# Design review: a minibinder against an antibiotic biosynthesis monooxygenase

The target was an antibiotic biosynthesis monooxygenase from Roseobacteraceae, possibly a single domain of the full protein. Its site comprised an alanine-rich helical stretch, the loop after it, and a strand near the C-terminus.

Target sequence: MQDTTQNHVMETVLFKLKDGVTTDAFLKAAEASVTYVENCSGFISRRLSGAAGTQWVETIEWASLADAEAASAGLAAAEGIGDFLAAVDETSVAMHHTQVQLSLR

Starting binder, 71 residues: ELLRRIEVETSDPNVRVIAFFYRRKGKGGEEERRVVIILRYEDGSVRMPQVPGDVSEEELREIIEEALREQ

Folding the sequences together gives this model.
């Protein structure tokens, strides 16, 4: 019989910026999300990579699937992140929550 | 402020659907209600369909079912 133990979940978001959005402008808008995400229950780490005109990838590790779900929902409901969300081409977004199976340095 | 979190049964049992209900202050000082829906598929992909403002339970179900059909 299996109880639920802590299982880290990786949140991976693939997206592109809208035409005309520069890397600097996007990173400035993304600053609003930093405090929110760092203070969410279960937050472990975050990396955001990409550049204007390219594929962007954001990965966030969470202590559990429930933590990832609550944080994602809360960000979508949050105030003050409109510029961050608006910079993203919403038709390009792909998001995944997957169990971490192997973690190396 | 999160008011409620519910798992929603739908026409597709292979998709886990969770609704989150929030209350926040709107720009006129009025209380504003928001709903966020998460759809989680068996392959780990996640979708968050657009929900216009506060909706009734029946409207929420319609939005969820339409999102499931758009796959």
């Amino acid at each position: 019989m299996q109880d639920t133990t802590q299982n880290h979940v990786m949140e991976t978001v693939l997206f592109k910026l809208k035409d005309g959005v520069t890397t600097d402008a996007f990173l400035k808008a993304a600053e609003a999300s930093v405090t929110y995400v760092e203070n969410c229950s279960g937050f472990i780490s975050r990396r955001l990579s990409g550049a204007a005109g390219t594929q962007w990838v954001e990965t966030i590790e969470w202590a559990s699937l429930a933590d990832a779900e609550a944080a994602s929902a809360g960000l979508a409901a949050a105030e003050g992140i409109g510029d961050f969300l608006a910079a993203v081409d919403e038709t390009s977004v792909a998001m995944h929550h997957t169990q971490v199976q192997l973690s190396l340095r | 402020e999160l008011l409620r979190r519910i798992e929603v049964e739908t026409s597709d049992p292979n998709v886990r659907v969770i609704a989150f209900f929030y209350r926040r202050k709107g720009k006129g000082g009025e209380e504003e209600r928001r709903v966020v829906i998460i759809l989680r598929y068996e392959d780990g992909s996640v979708r968050m369909p657009q929900v216009p403002g506060d909706v009734s339970e029946e409207e929420l179900r319609e939005i969820i079912e339409e999102a499931l059909r758009e796959q």

In the starting design, binder residues Ile18, Phe20, Tyre22, Val36 and Ile38 covered the target helix from Glu69 to Ala77, and binder Arg5 formed a salt bridge with target Glu69. Gly44 and Val46, in the binder's fourth strand, paired backbone to backbone with target His97 and Met95.

Nothing was measured at the bench: all structures and outcomes here were computed predictions. Every swap was made in the binder, on the running best at the time.

## 1. Phe20His + Tyr22Phe

This mutant left predicted binding about unchanged and was not kept. In binder strand 2, His20 still lay against target Glu69, Ala70 and Ala73. Binder Phe22 covered target Ala73, Gly74 and Ala77 but lacked the hydroxyl that had bonded to the Gly74 backbone, suggesting that this hydrogen bond was dispensable.

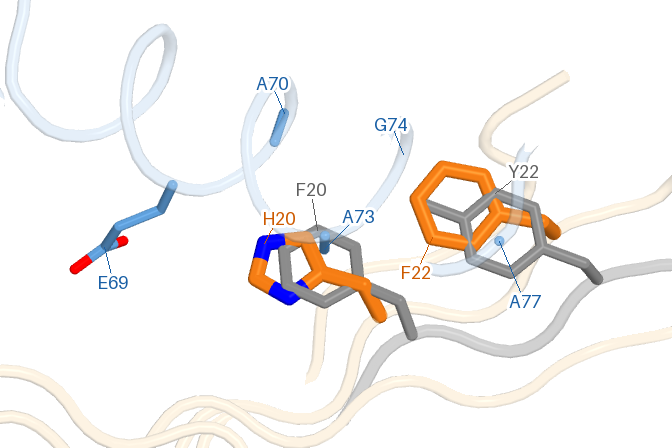
Phe20His and Tyr22Phe, with old side chains in gray and new ones in orange, beside target Glu69, Ala70, Ala73, Gly74 and Ala77 in blue. Dashes in these pictures mark polar contacts in a single prediction; some don't hold up in repeat predictions, and the text doesn't count them.

## 2. Arg24His + Gly44Ala

Predicted affinity fell sharply, and the pair was dropped. Binder Arg24 had hydrogen-bonded to the backbone of target Ala77, and binder Gly44 to that of target His97. The mutant could not be placed reliably. An added methyl group may have crowded the strand pairing, although neither swap was tested alone.

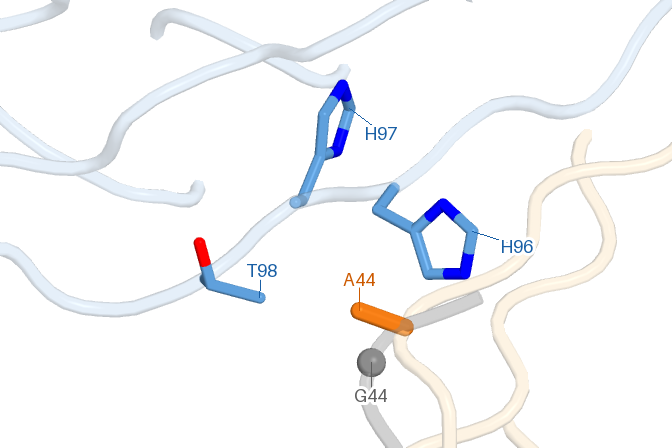
Gly44Ala, laid onto the earlier design's pose, near target His96, His97 and Thr98.

## 3. Arg16Tyr + Gly44Leu + Met48Val

The mutant ranked far lower, so the starting design stood. Binder Arg16 had grazed target Leu65, and binder Met48 had rested on target Ser72; the new contacts were too uncertain to read. Replacing Gly44 was common to this loss and the previous one, hinting that the pairing left little room for a side chain.

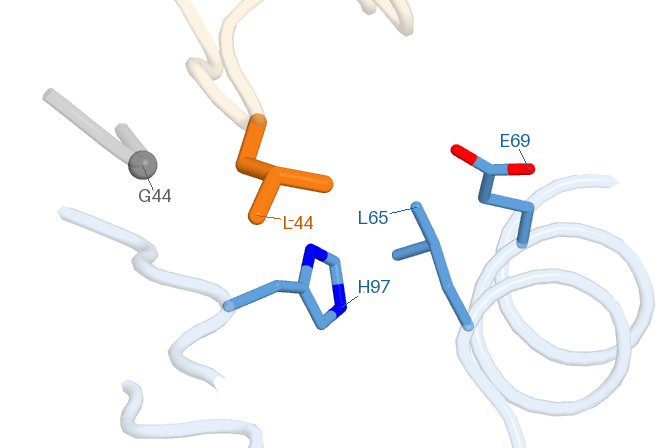
Gly44Leu with target Leu65, Glu69 and His97.

## 4. Tyr22Leu + Arg24Glu + Lys25Ser

Predicted affinity held roughly level, and the swaps were not adopted. Along binder strand 2, Leu22 only brushed target Ala73 and Gly74, Glu24 lost the hydrogen bond to target Ala77, and Ser25 gave up a marginal contact with target Glu79. The thinner contacts did not explain the level outcome, though this end of the interface may have been forgiving.

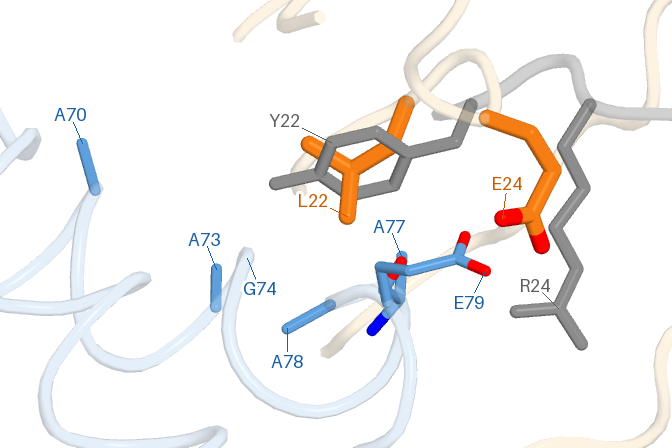
Tyr22Leu and Arg24Glu beside target Ala73, Gly74, Ala77 and Glu79.

## 5. Arg16Thr + Met48Leu

Predicted binding was improved, and this mutant became the running best. In a binder loop, Leu48 packed against target Met95, whereas methionine had met target Ser72. Binder Thr16 made no lasting contact, while binder Arg40 traded its hydrogen bond to target His97 for a salt bridge with target Glu69. A better hydrophobic fit for leucine was plausible, but the swaps were not separated.

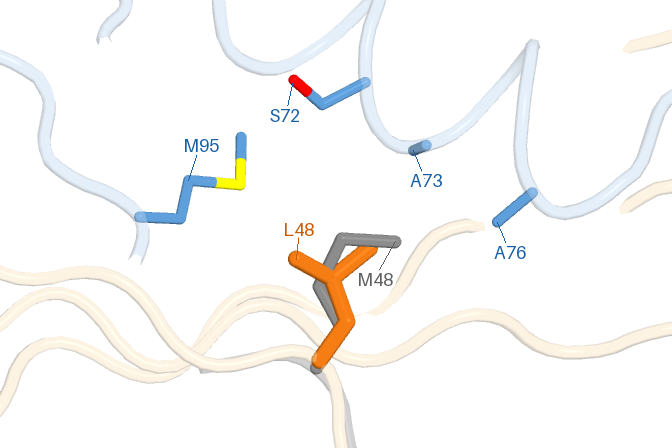
Met48Leu among target Ser72, Ala73, Ala76 and Met95.

## 6. Phe20Tyr + Ile38Trp + Arg40Trp

The modelled interface deteriorated severely, and the mutant was discarded. Binder Phe20, Ile38 and Arg40 had all engaged target Glu69, the arginine through a salt bridge. No dependable complex emerged. Added bulk against the helix, loss of the positive charge, or both could have been responsible.

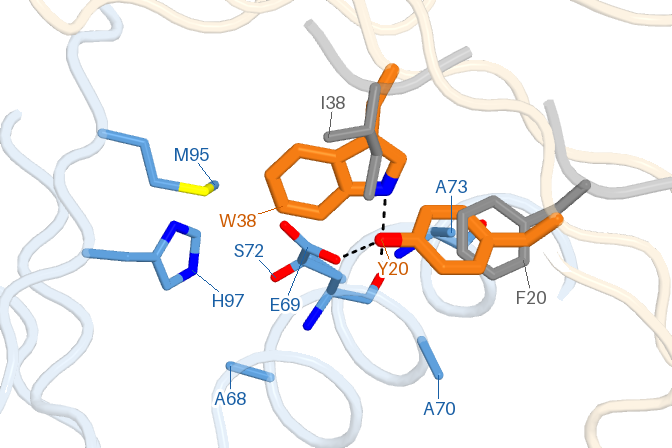
Phe20Tyr and Ile38Trp with target Glu69, Ala70, Ala73, Met95 and His97.

## 7. Lys25Arg + Arg40Asn + Val46Leu

Predicted affinity was much lower, leaving the running best in place. Binder Arg40 had reached target Leu65 and Glu69, and binder Val46 had sat against target Met95, His96 and His97. The mutant's placement was uncertain. Asparagine lacks arginine's reach and charge, and leucine suits a strand less well than valine, so either might have contributed.

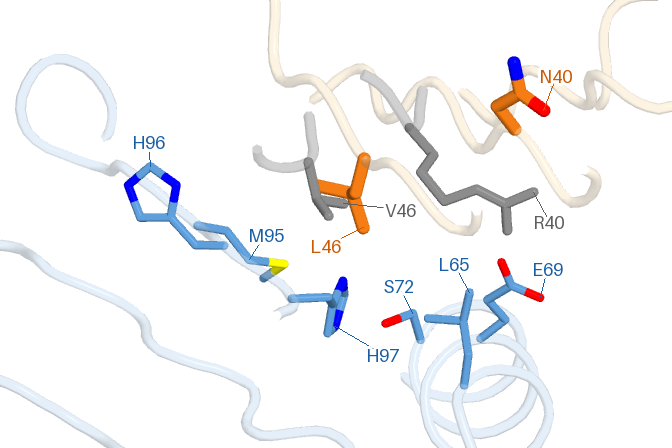
Arg40Asn and Val46Leu near target Leu65, Glu69, Met95, His96 and His97.

## 8. Ile18Ala + Tyr22His

This pair ranked far lower and was set aside. In binder strand 2, Ile18 had lightly touched target Glu69, and Tyr22 had covered target Ala73, Gly74 and Ala77. Without a trustworthy model of the mutant, the cause could only be inferred: a smaller side chain and a more polar ring may have eroded the hydrophobic face.

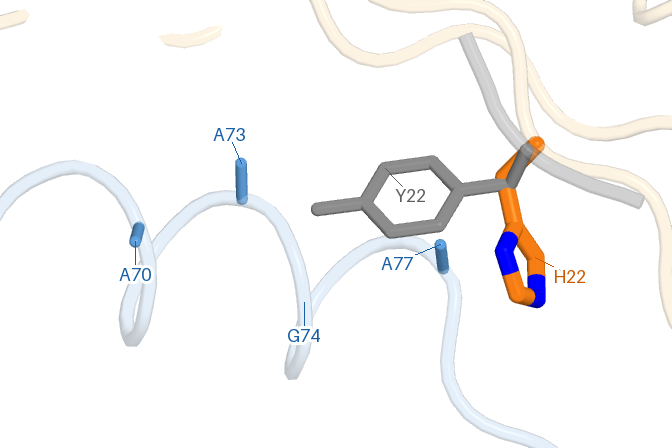
Tyr22His, superposed on the earlier design's pose, with target Ala70, Ala73, Gly74 and Ala77.

## 9. Tyr22Phe + Ile38Tyr

Predicted affinity rose, and both swaps were carried forward. In binder strand 3, Tyr38 kept isoleucine's contact with target Glu69 and also reached target His97, adding packing and a hydrogen bond. Binder Phe22 retained its helix packing without the hydroxyl bond, and binder Arg40 lost its salt bridge. Since Tyr22Phe had been part of a neutral pair in mutant 1, Tyr38 seemed the likelier contributor, though it was never isolated.

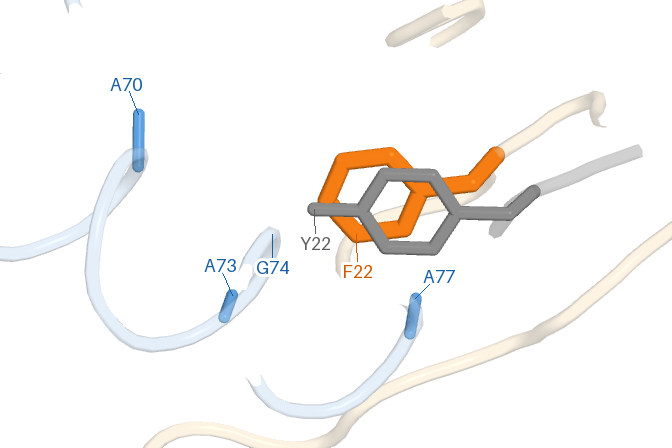
Tyr22Phe facing target Ala70, Ala73, Gly74 and Ala77.

## 10. Thr16Lys + Ala67Glu

The ranking hardly moved, and the running best stayed. In binder strand 2, Lys16 formed a salt bridge with target Glu69, which threonine had only skimmed, and binder Arg40 regained its bond to the backbone of target His97. Position 67, in the binder's helix, had no stable target contact either way. The added contacts brought no evident net benefit.

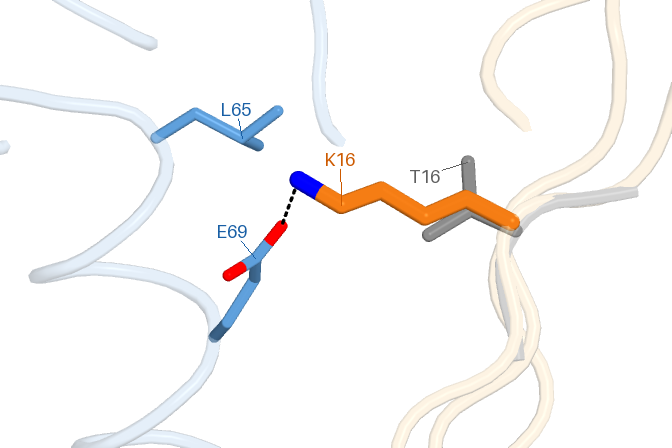
Thr16Lys beside target Leu65 and Glu69.

## 11. Thr16Lys + Leu48Tyr

Predicted binding was reduced, so the mutant was not retained. Binder Lys16 again paired with target Glu69, while binder Tyr48 kept the packing against target Ser72 and Met95 and added a hydrogen bond to that serine. These contacts did not account for the decline. Comparison with mutant 10 pointed to Tyr48, perhaps too bulky or polar for this spot.

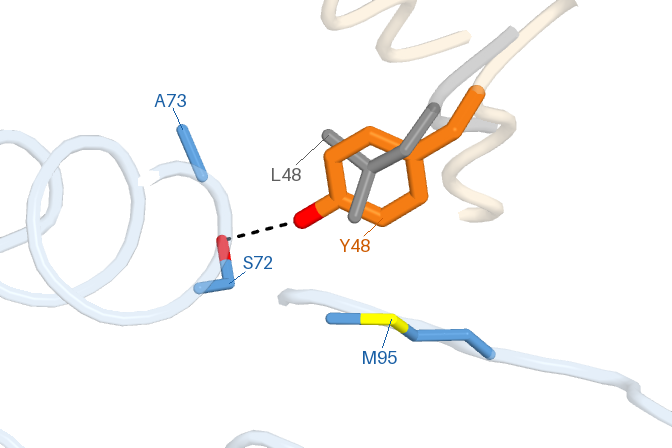
Leu48Tyr with target Ser72, Ala73 and Met95.

## 12. Glu1Ser + Thr16Lys + Pro52Asp

The modelled interface improved, and all three swaps entered the running best. The salt bridge from binder Lys16 to target Glu69 reappeared, as did the bond from binder Arg40 to target His97. Binder positions 1 and 52, in strands 1 and 5, had no persistent target contact before or after. The same new bonds had brought no gain in mutant 10, so contacts alone left this result unexplained.

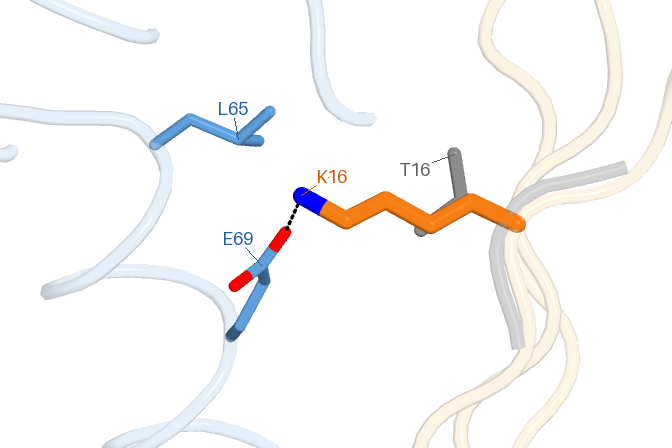
Thr16Lys shown with target Leu65 and Glu69.

## 13. Asp12Asn + Ser56Asp

Predicted binding was essentially unchanged, and neither swap was kept. Both lay in binder loops and made no sustained target contact in either form, which probably explained why moving a negative charge between them mattered little.

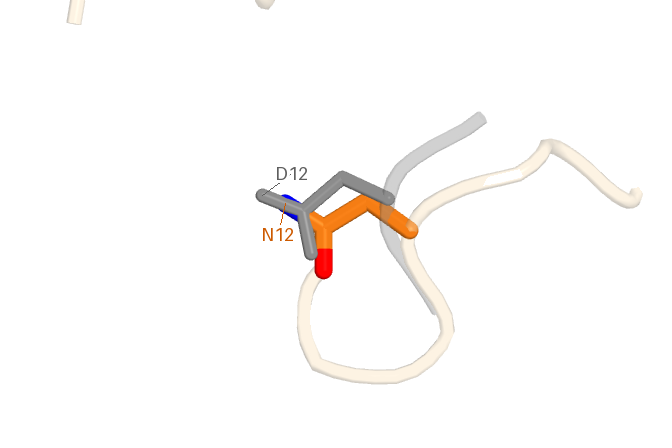
Asp12Asn, with no target residue near enough to draw.

## 14. Arg24Met + Val46Leu

Predicted affinity fell steeply, and the mutant was rejected. Binder Arg24 had contacted target Ala77 and Glu79, and binder Val46 had paired with target Met95; no reliable arrangement replaced these. Losing Arg24 had been tolerated in mutant 4, whereas Val46Leu had also featured in mutant 7, making the valine swap the stronger suspect.

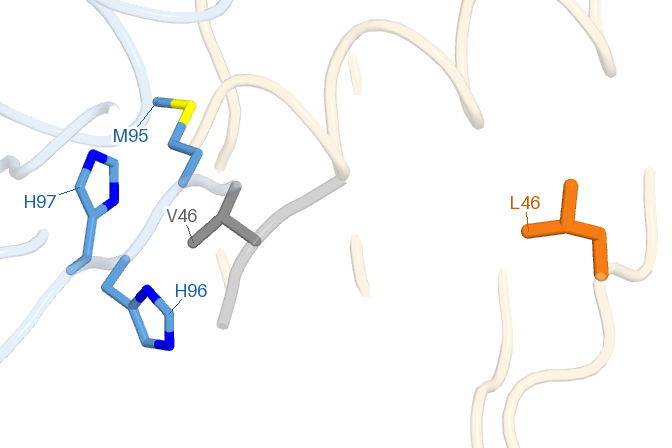
Val46Leu, overlaid on the earlier design's pose, against target Met95, His96 and His97.

## 15. Arg33Asp + Gln50Val

This mutant ranked about level with the running best and did not replace it. Binder position 33, in strand 3, held no steady contact with either charge. In binder strand 5, Val50 scarcely reached target Ala76, where the longer glutamine had packed, suggesting that this contact was peripheral.

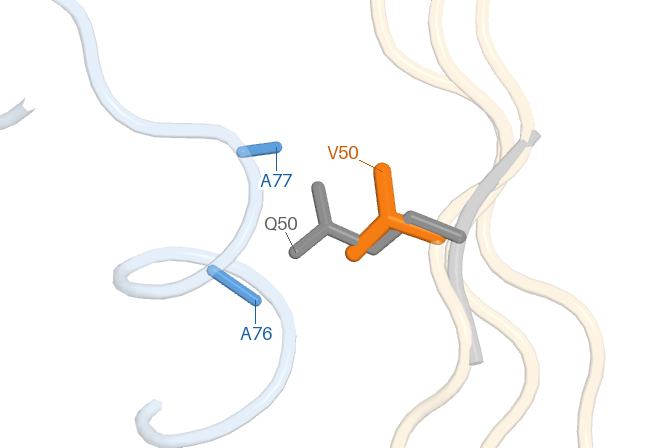
Gln50Val near target Ala76 and Ala77.

## 16. Lys25Leu + Arg34Gln + Val46Met

Predicted binding was greatly reduced, and the swaps were dropped. The backbone of binder Lys25 had bonded to target Glu79, and binder Arg34 had leaned on target Ala77. As with every other Val46 replacement, the binder could not be positioned with confidence. Longer side chains may have disturbed the pairing with target Met95, although other swaps always accompanied them.

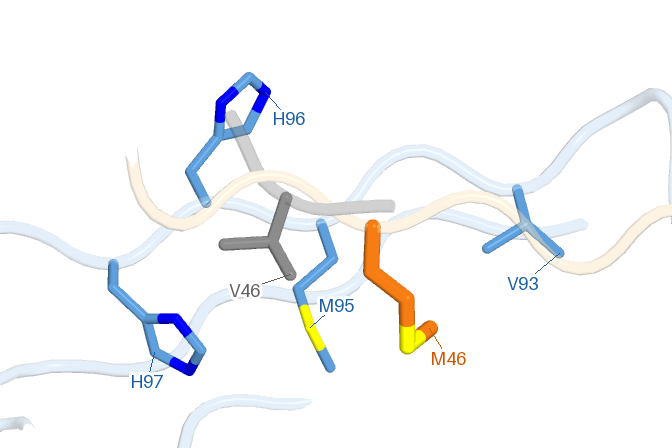
Val46Met beside target Val93, Met95, His96 and His97.

## 17. Phe22Leu + Tyr38Arg + Gln50Glu

Predicted affinity was far lower, and the running best was retained. Binder Phe22 and Gln50 had packed along the target helix, while binder Tyr38 had spanned target Glu69 and His97. The mutant yielded no credible complex. Leu22 and a different swap at position 50 had been tolerated earlier, so losing the Tyr38 ring was a plausible but unproven cause.

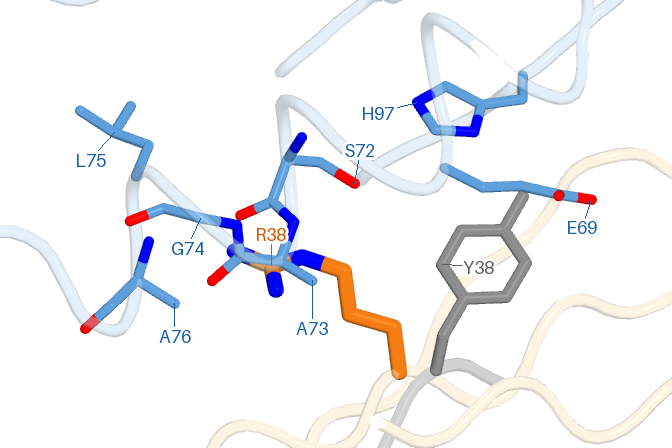
Tyr38Arg, laid onto the earlier design's pose, with target Glu69, Ser72, Ala73 and His97.

## The final design and what the predictions favored

Mutant 12 was the overall best and ranked far higher than the start, with a confidently modelled interface. Relative to the start, it carried Glu1Ser + Arg16Lys + Tyr22Phe + Ile38Tyr + Met48Leu + Pro52Asp.

Final binder: SLLRRIEVETSDPNVKVIAFFFRRKGKGGEEERRVVIYLRYEDGSVRLPQVDGDVSEEELREIIEEALREQ

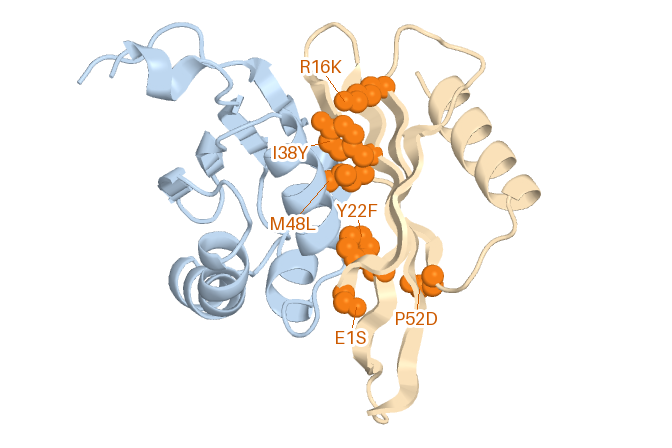
The final complex, with the target in pale blue, the binder in pale orange and side chains that differ from the start as orange spheres.

The predictions favored a binder that paired with the target strand at Met95 and His97 while covering the neighboring helix. The pairing appeared to need glycine at binder position 44 and a compact valine at 46. Over the helix, the favored binder face was largely hydrophobic, built from Ile18, Phe20, Phe22 and Val36, with no apparent need for a hydroxyl at 22. Binder Tyr38 and Leu48 each linked the target's helix and strand, and each arrived in a mutant with higher predicted affinity.

Basic binder residues lined the edges: Arg5 and Lys16 at target Glu69, Arg40 at target His97, and Arg24 at target Ala77. An extra salt bridge or hydrogen bond, however, did not reliably raise predicted affinity. With the caveat that swaps always came in groups, the predictions argued against enlarging binder positions 44 or 46, placing tyrosine at 48, putting tryptophan or arginine at 38, replacing Arg40, or weakening the hydrophobic face at 18 and 22 together.